# Designing an antibody against a pentapeptide repeat protein

The target is a bacterial pentapeptide repeat-containing protein, or possibly one domain of it.

Target sequence: MTRFSLVLTALLFVAAQSFGFSPSDVDSLLKQVAKQKERIICNRCDLSAAKLTDIDLSYADLRGANLSRANLRNADLRETDLREASLRDANLSYAILRGAIFCNTVLPDGGVSNKDC

The site consists mostly of loops. It mixes acidic residues (Glu38, Asp56, Glu79) with basic ones (Arg78, Arg98), alongside Ser58 and the aromatic Tyr59. The binder is an antibody Fv, a pair of heavy and light variable domains.

Starting design: VH: QVQLVESGGGVVQPGRSLRLSCAASGFTYSISLNHWVRQAPGKGLEWVAVINDDGSNKYSVDSVKGRFTISRDNSKNTLFLQMNSLRAEDTAVYYCAKTFFDPFEDELKLVWGQGTTVTVSS VL: QSVLTQPPSVSAAPGQKVTISCSGSSSNIRRKFISWYQQLPGTAPKLLIYDNKYRPSGIPDRFSGSKSGTSTTLGITGLQTGDEADYYCGTQPIAGSIGVFGGGTKLTVL

This is the structural model for those sequences.
Amino acid sequence: MTRFSLVLTALLFVAAQSFGFSPSDVDSLLKQVAKQKERIICNRCDLSAAKLTDIDLSYADLRGANLSRANLRNADLRETDLREASLRDANLSYAILRGAIFCNTVLPDGGVSNKDC
Amino acid sequence: QVQLVESGGGVVQPGRSLRLSCAASGFTYSISLNHWVRQAPGKGLEWVAVINDDGSNKYSVDSVKGRFTISRDNSKNTLFLQMNSLRAEDTAVYYCAKTFFDPFEDELKLVWGQGTTVTVSS
Amino acid sequence: QSVLTQPPSVSAAPGQKVTISCSGSSSNIRRKFISWYQQLPGTAPKLLIYDNKYRPSGIPDRFSGSKSGTSTTLGITGLQTGDEADYYCGTQPIAGSIGVFGGGTKLTVL
Repeated sequence: MTRFSLVLTALLFVAAQSFGFSPSDVDSLLKQVAKQKERIICNRCDLSAAKLTDIDLSYADLRGANLSRANLRNADLRETDLREASLRDANLSYAILRGAIFCNTVLPDGGVSNKDC
Repeated sequence: QVQLVESGGGVVQPGRSLRLSCAASGFTYSISLNHWVRQAPGKGLEWVAVINDDGSNKYSVDSVKGRFTISRDNSKNTLFLQMNSLRAEDTAVYYCAKTFFDPFEDELKLVWGQGTTVTVSS
Repeated sequence: QSVLTQPPSVSAAPGQKVTISCSGSSSNIRRKFISWYQQLPGTAPKLLIYDNKYRPSGIPDRFSGSKSGTSTTLGITGLQTGDEADYYCGTQPIAGSIGVFGGGTKLTVL
């Protein structure tokens, strides 16, 4: 099981470089969410173009994360730390952002929010 | 405005079944969650079951798991609770409830029905 | 299963303030969002506070909520005799996960 997972991870890493994201960062994030970890942490992660629909990232620490072009439709981002993160061209349709922290945060339209600095 | 009306409560013997219905009417702005909540006489509130709009995600509290099933008929905008193998401890007022986010008022809405009483006694 | 603990009762005089505590017994509660509900006798509950601290339209600002870790507090200032009710904290259900209510707190206004 563990050895098989390592081979699969290597194949996904090659594919992710072609698509502009890190499969190990996305996989690590998804594992934390699936395990319902008390603190979800993905600092400076490369989550660009990741499929994160309906994901529960509430209270997560995503400081400096690259979420450019990520699909965050219906995501729960309440109280998420997004300082220095990029959401450039991200899909935030129906996402819940109450209490999320914005400082030097790139918004989907490319503007920068300093609402919470 | 969203309105919820429950029906299907009554008095039944232990081991029997009942099916509760909750008819929803009115306008919603976004994706919603549909709930059953119960309150036994003189006791507190308990979330019983939840289902999303298309029925793809649902959950029920452990004390009723395997006995109660939450479901929806989207064509009739109706929520159901099928209650099998009823026990005396299931005696309660059963409320349906709907939560949704109102993007124009930027606030969470929670709407309740009037409640329907289920009594399980010999 | 998560448990939310509330004092069984609190009391204060009209015009005073009261706080009602709500604490979780599980580390998983830290990531949950707490709502507060008022239940007058013989009625369905009424939402006072959602997502730890936000008031829906129509709830006076003398009701407030706060959360720190697994502990939350409902504050009520300027108590009125009409505030006498049962108060519940609770986590809200999400798709695929049920919510939990606290045991409730009876507020008496003396």

Antibody residues carry H: or L: for heavy or light chain and are numbered sequentially along each; target residues have no prefix. All structures here are computer models, and the effects on binding are predicted from them rather than measured. Each step changes the parent sequence, the best design so far.

## 1. L:F33R

Problem: L:Phe33, in CDR-L1, rests against Ser58, Tyr59, Arg78 and Glu79. Does L:F33R improve predicted binding?

Solution: No, it is a predicted regression, and the model cannot place the antibody reliably. Arginine could pair with Glu79, but losing the ring and bringing positive charge near Arg78 probably cost more.

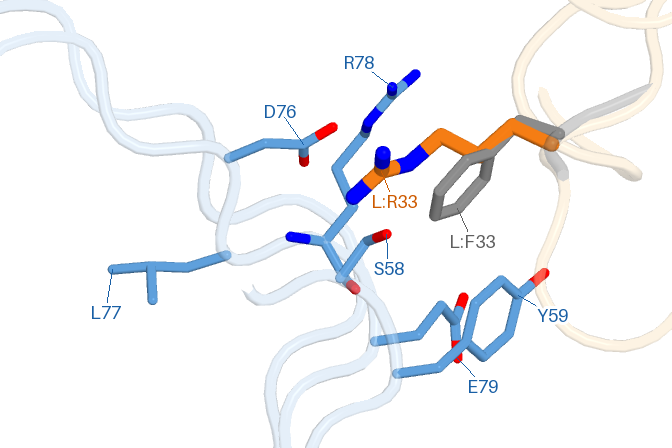
L:F33R near Tyr59, Arg78 and Glu79, with the old side chain gray, the new one orange and target residues blue. Throughout, dashed lines are the polar contacts of just the one model drawn; some don't hold up in repeat predictions, and the text doesn't count them.

## 2. L:S27P and L:D51E

Problem: L:Ser27 in CDR-L1 grazes Glu38, while L:Asp51 in CDR-L2 forms salt bridges with Arg78 and Arg98. What verdict would you give L:S27P with L:D51E?

Solution: Unfavourable; predicted binding goes down, and no trustworthy complex emerges. Proline may distort its loop, or the longer glutamate may overshoot the arginines. Either change could be responsible.

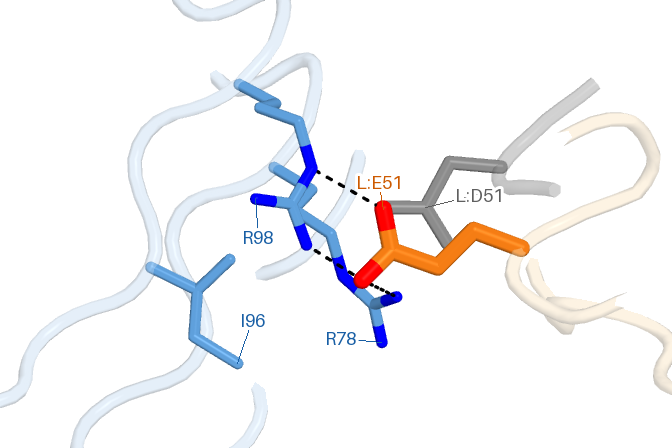
L:D51E with Arg78, Ile96 and Arg98.

## 3. L:R31N and L:F33W

Problem: L:Arg31 in CDR-L1 touches Glu38, forms a salt bridge with Asp56 and hydrogen-bonds to Ser58. L:Phe33 lies against Tyr59 and Arg78. Is L:R31N with L:F33W worth pursuing?

Solution: No, it is predicted to bind worse, and its placement is uncertain. Asparagine lacks arginine's reach and charge, and tryptophan may be too bulky, but their effects cannot be separated here.

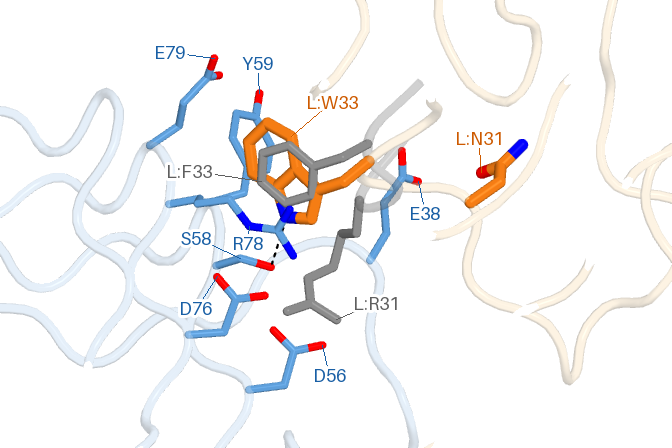
L:R31N and L:F33W with Asp56, Ser58, Tyr59 and Arg78.

## 4. H:F101M and L:R31N

Problem: H:Phe101 in CDR-H3 leans on Arg98, and L:Arg31 engages Glu38, Asp56 and Ser58. Could you say whether H:F101M with L:R31N is favourable?

Solution: The prediction is unfavourable, with no dependable arrangement to inspect. Both variants containing L:R31N fall behind, which suggests that the arginine matters, although neither tests it alone.

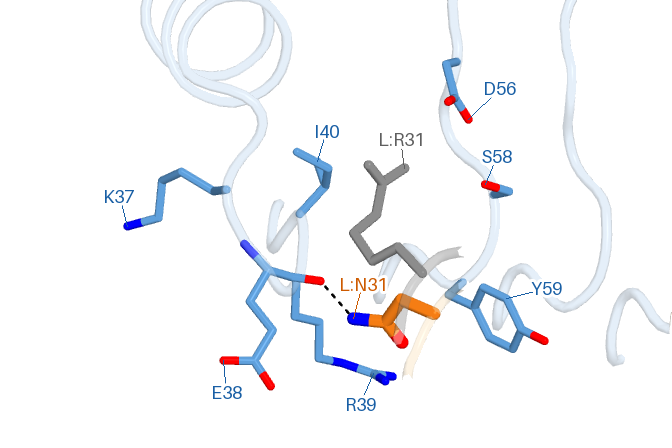
L:R31N with Glu38, Asp56 and Ser58.

## 5. L:F33Y

Problem: L:F33Y adds a hydroxyl to the ring nestled among Ser58, Tyr59, Arg78 and Glu79. In which direction does it push predicted binding?

Solution: Downward, and the model no longer settles on a convincing complex. The spot may lack room or a hydrogen-bond partner for the hydroxyl, so being aromatic is apparently not enough.

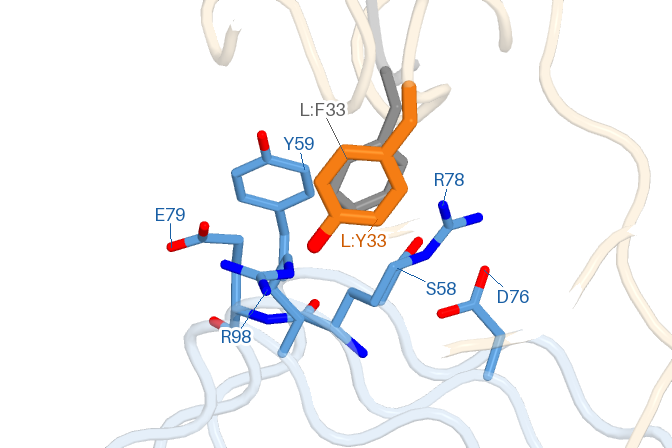
L:F33Y with Ser58, Tyr59, Arg78 and Glu79.

## 6. L:R30T

Problem: L:Arg30 in CDR-L1 forms a salt bridge with Glu38. Does L:R30T represent an improvement?

Solution: No; predicted binding is neither better nor worse, so the parent sequence stays. Threonine still touches Glu38, while new hydrogen bonds join L:Ser26 to Glu38 and L:Arg31 to the Lys37 backbone. These may offset the lost charge pair.

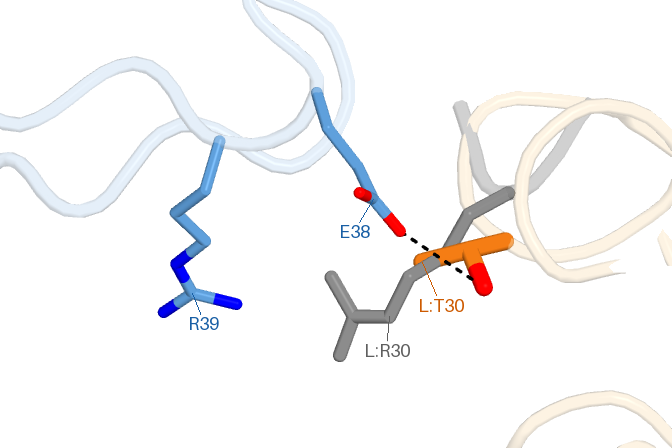
L:R30T with Glu38 and Arg39.

## 7. L:S27N

Problem: L:Ser27 only brushes Glu38. What is your verdict on L:S27N?

Solution: Neutral; computed binding is flat. Asparagine finds no lasting partner. Elsewhere, H:Ile31 meets Tyr94 and H:Asp54 pairs with Arg73, while L:Tyr54 leaves Arg98. These shifts seem to bring no net benefit, and the change is dropped.

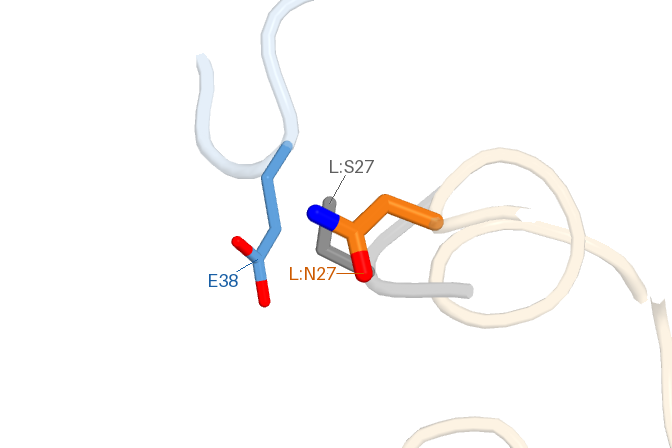
L:S27N with Glu38.

## 8. L:S27D

Problem: L:S27D puts a negative charge on that same position at the fringe of Glu38. Is it worth pursuing?

Solution: Not for binding, which is predicted to be unchanged. Aspartate stays clear of the target, though H:Ile31 reaches Tyr94 and L:Arg31 bonds to the Lys37 backbone. The position probably tolerates small polar residues because it is peripheral. The starting design remains the parent sequence.

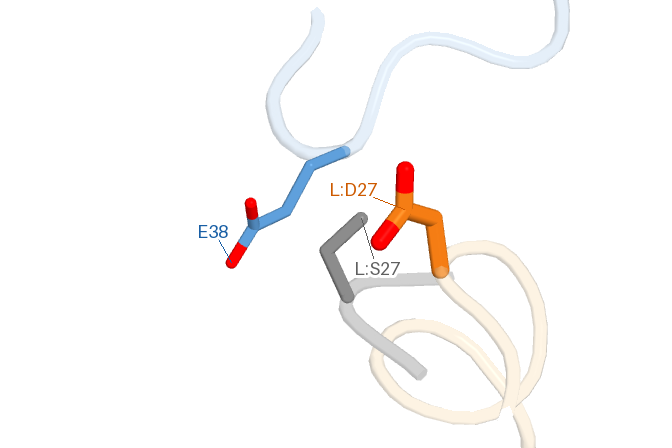
L:S27D with Glu38.

## 9. H:I31Q and H:N52Q

Problem: Neither H:Ile31 in CDR-H1 nor H:Asn52 in CDR-H2 consistently touches the target. Would you call H:I31Q with H:N52Q favourable?

Solution: Yes, predicted binding is far better, and this becomes the parent sequence. The antibody shifts, both glutamines settle against Tyr94, and H:Gln31 hydrogen-bonds to its backbone. H:Asp53 also bonds to Tyr94, and H:Asp54 touches it while forming a salt bridge with Arg73. L:Tyr54 loses Arg98.

Glutamine combines reach with a hydrogen-bonding tip, which plausibly helps these loops gather around the tyrosine. The credit belongs to the pair, since neither is tested alone.

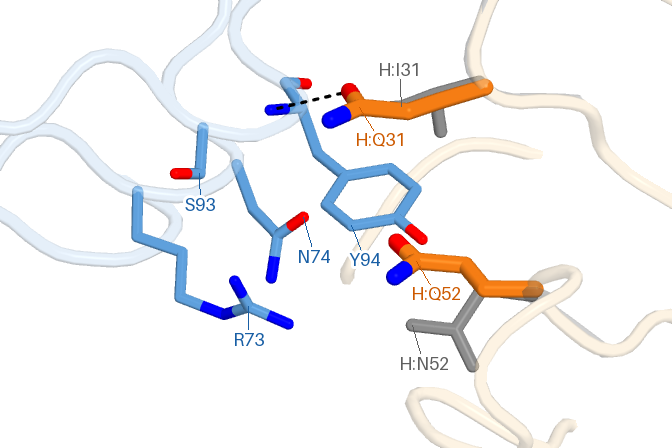
H:I31Q and H:N52Q with Arg73, Asn74, Ser93 and Tyr94.

## 10. H:L110I

Problem: H:Leu110 in CDR-H3 has no regular contact with the target. Which way does H:L110I push predicted binding?

Solution: Nowhere; it stays put, as does the parent sequence. Isoleucine also misses the target, so this conservative swap probably leaves the interface undisturbed.

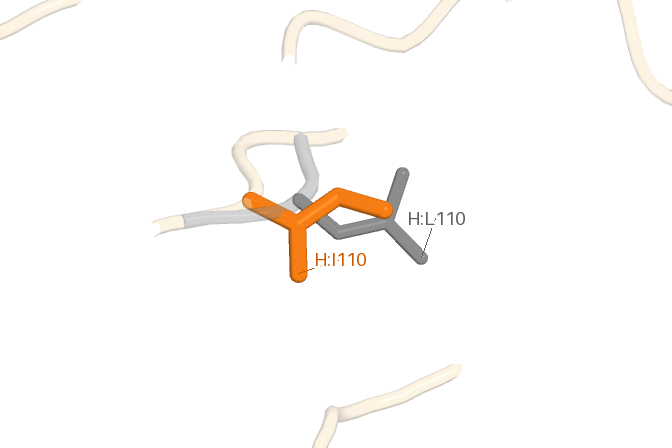
H:L110I, with no target residue close enough to draw.

## 11. L:F33D

Problem: L:F33D replaces the ring touching Ser58, Tyr59, Arg78 and Glu79 with a short acid. Is this an improvement?

Solution: No, it is a large predicted regression, without a reliable docked structure. Although Arg78 offers an opposite charge, aspartate gives up the ring's broad surface and may repel Glu79.

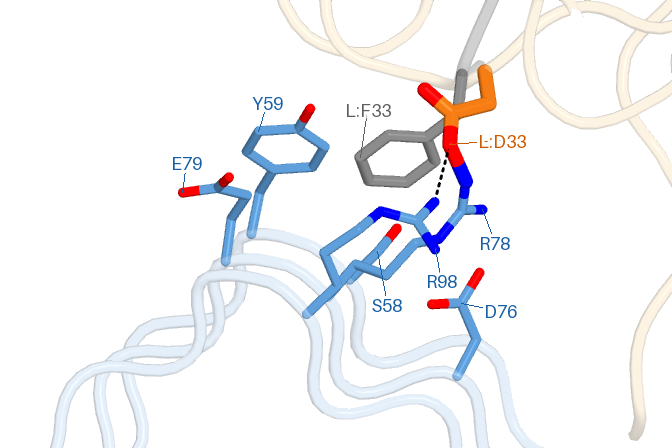
L:F33D with Tyr59, Asp76, Arg78 and Glu79.

## 12. H:D54M

Problem: H:Asp54 in CDR-H2 pairs with Arg73 and lies against Tyr94. How would you judge H:D54M?

Solution: Unfavourable; modelled binding falls. Methionine does not engage the target, and the antibody moves. H:Gln31 and H:Gln52 lose their packing against Tyr94, and H:Asp53 loses its hydrogen bond there. Light-chain gains at Glu38, Tyr59 and Arg98 do not make up the difference. The salt bridge likely helps hold the whole Tyr94 cluster in place.

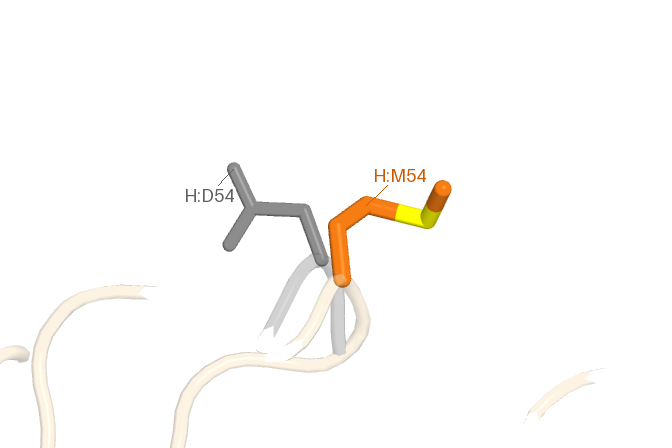
H:D54M, with no target residue near enough to show.

## 13. L:Q92E

Problem: L:Gln92 in CDR-L3 lacks a stable partner on the target. Is L:Q92E worth pursuing?

Solution: Yes, it is predicted to bind better and joins the parent sequence. Glutamate forms a salt bridge with Arg98. Because it is nearly the same shape as glutamine, the added charge is the likely cause.

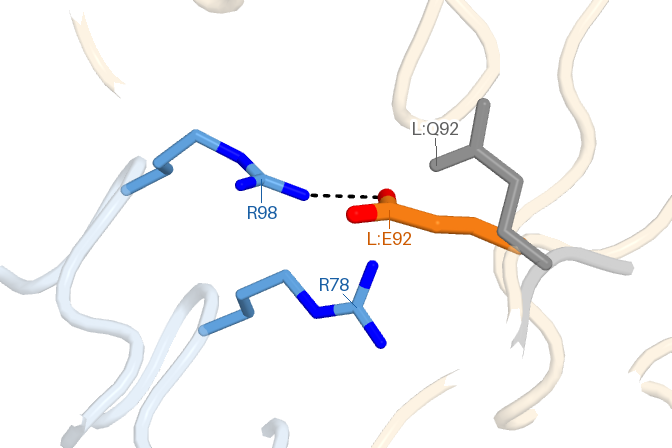
L:Q92E with Arg78 and Arg98.

## 14. L:F33R

Problem: L:Phe33 still contacts Ser58, Tyr59, Arg78 and Glu79. Could L:F33R be favourable in the updated parent sequence?

Solution: No, it is predicted to be strongly unfavourable, and the antibody's position is again unresolved. The gains elsewhere apparently cannot replace this ring.

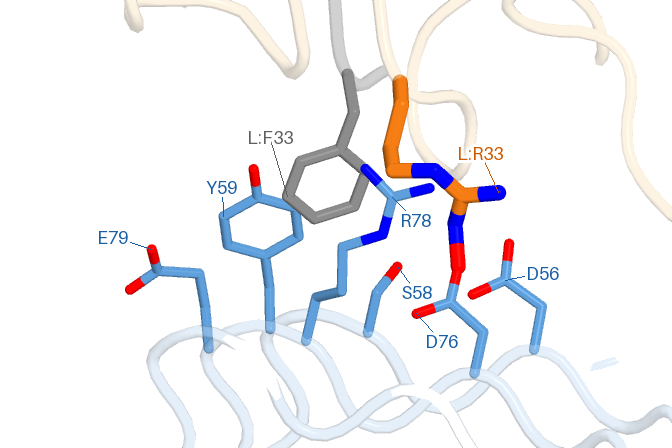
L:F33R with Ser58, Tyr59, Arg78 and Glu79.

## 15. H:F100D

Problem: H:Phe100 in CDR-H3 makes no persistent contact with the target. In which direction does H:F100D move predicted binding?

Solution: Upward, and the change is kept. Aspartate does not engage the target either, but H:Gln31 gains contact with Ser93, H:Phe101 with Tyr94 and H:Pro103 with Leu92. Meanwhile H:Phe101 leaves Arg98, L:Ile94 leaves Ile96, and the salt bridge from L:Glu92 to Arg98 disappears.

CDR-H3 may be settling into a better-fitting shape, though these mixed contacts do not fully explain the gain.

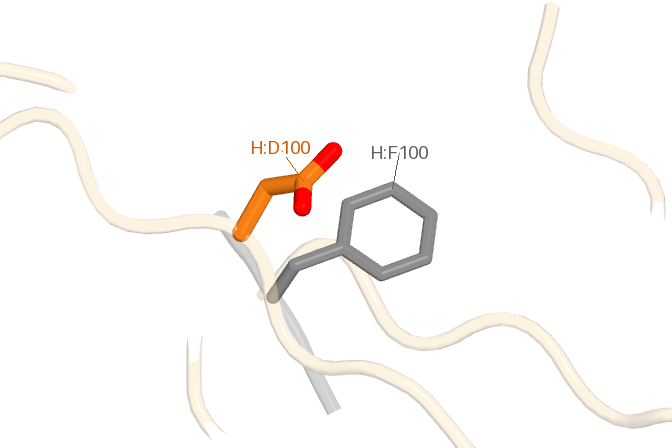
H:F100D, with no target residue within drawing range.

## 16. H:N57D and H:E105D

Problem: H:Asn57 in CDR-H2 skims Asn74, and H:Glu105 in CDR-H3 just reaches Arg98. Does H:N57D with H:E105D improve matters?

Solution: No; expected binding is about the same, and neither change is kept. H:Asp57 hydrogen-bonds to Asn74, while H:Asp105 remains marginal. H:Ser56 bonds to Arg73, L:Arg31 bonds to the Glu38 backbone, and L:Ile94 regains Ile96. The new bonds may only repay the cost of stripping water from polar groups.

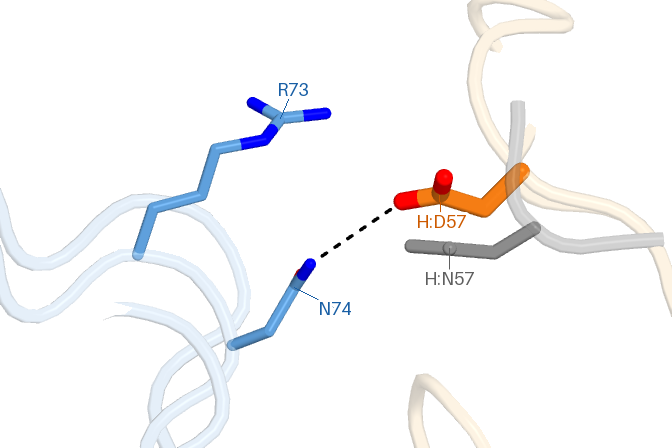
H:N57D with Arg73 and Asn74.

## 17. H:P103A

Problem: H:Pro103 in CDR-H3 sits against Leu92. What verdict does H:P103A deserve?

Solution: Neutral; predicted binding is level, and the parent sequence stands. Alanine lightly brushes Leu92, Ala95 and Leu97, suggesting that proline's ring is dispensable here.

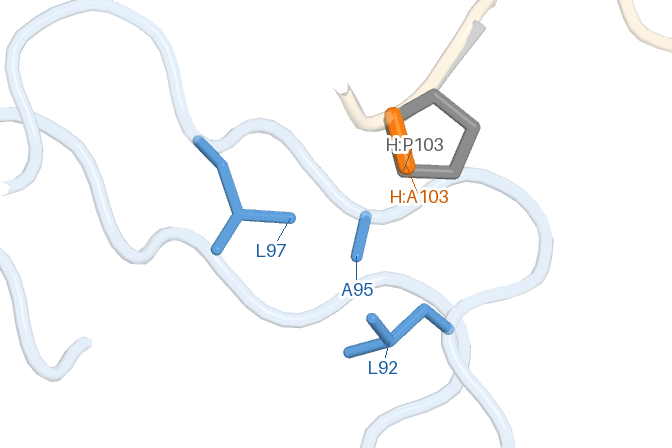
H:P103A with Leu92, Ala95 and Leu97.

## What this target wants

The best design comes from step 15 and carries H:I31Q, H:N52Q, H:F100D and L:Q92E. Its interface is modelled with confidence, and it is predicted to bind far better than the start.

Final design: VH: QVQLVESGGGVVQPGRSLRLSCAASGFTYSQSLNHWVRQAPGKGLEWVAVIQDDGSNKYSVDSVKGRFTISRDNSKNTLFLQMNSLRAEDTAVYYCAKTDFDPFEDELKLVWGQGTTVTVSS VL: QSVLTQPPSVSAAPGQKVTISCSGSSSNIRRKFISWYQQLPGTAPKLLIYDNKYRPSGIPDRFSGSKSGTSTTLGITGLQTGDEADYYCGTEPIAGSIGVFGGGTKLTVL

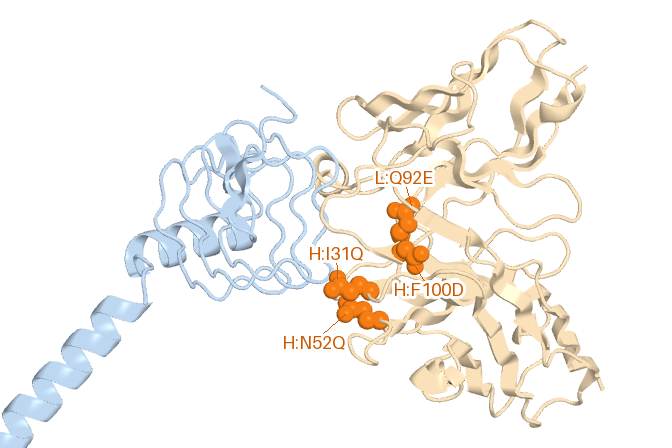
The final complex, with the target pale blue, the antibody pale orange and the side chains that differ from the start as orange spheres.

On the light chain, the predictions favour phenylalanine at L:33, against Tyr59 and Arg78. They also support a long, positive L:Arg31 facing Asp56 and a short, acidic L:Asp51 facing Arg78 and Arg98, although that evidence comes from paired changes. Glutamate is favoured at L:92, even though its salt bridge is absent from the final model.

On the heavy chain, they favour surrounding Tyr94 with polar side chains: glutamines at H:31 and H:52, and aspartates at H:53 and H:54, the last also pairing with Arg73. Aspartate at H:100 appears to help indirectly. In the final model, CDR-H3 adds hydrophobic contacts, with H:Phe101 on Tyr94 and Ile96 and H:Phe104 on Leu92, Phe102, Leu107 and Pro108, while H:Asp106 pairs with Lys115.

The predictions offer little reward for small polar swaps at L:27 or L:30. They argue against trading the acid at H:54 for methionine and, most consistently, against replacing L:Phe33 with a charged residue or even a slightly larger ring.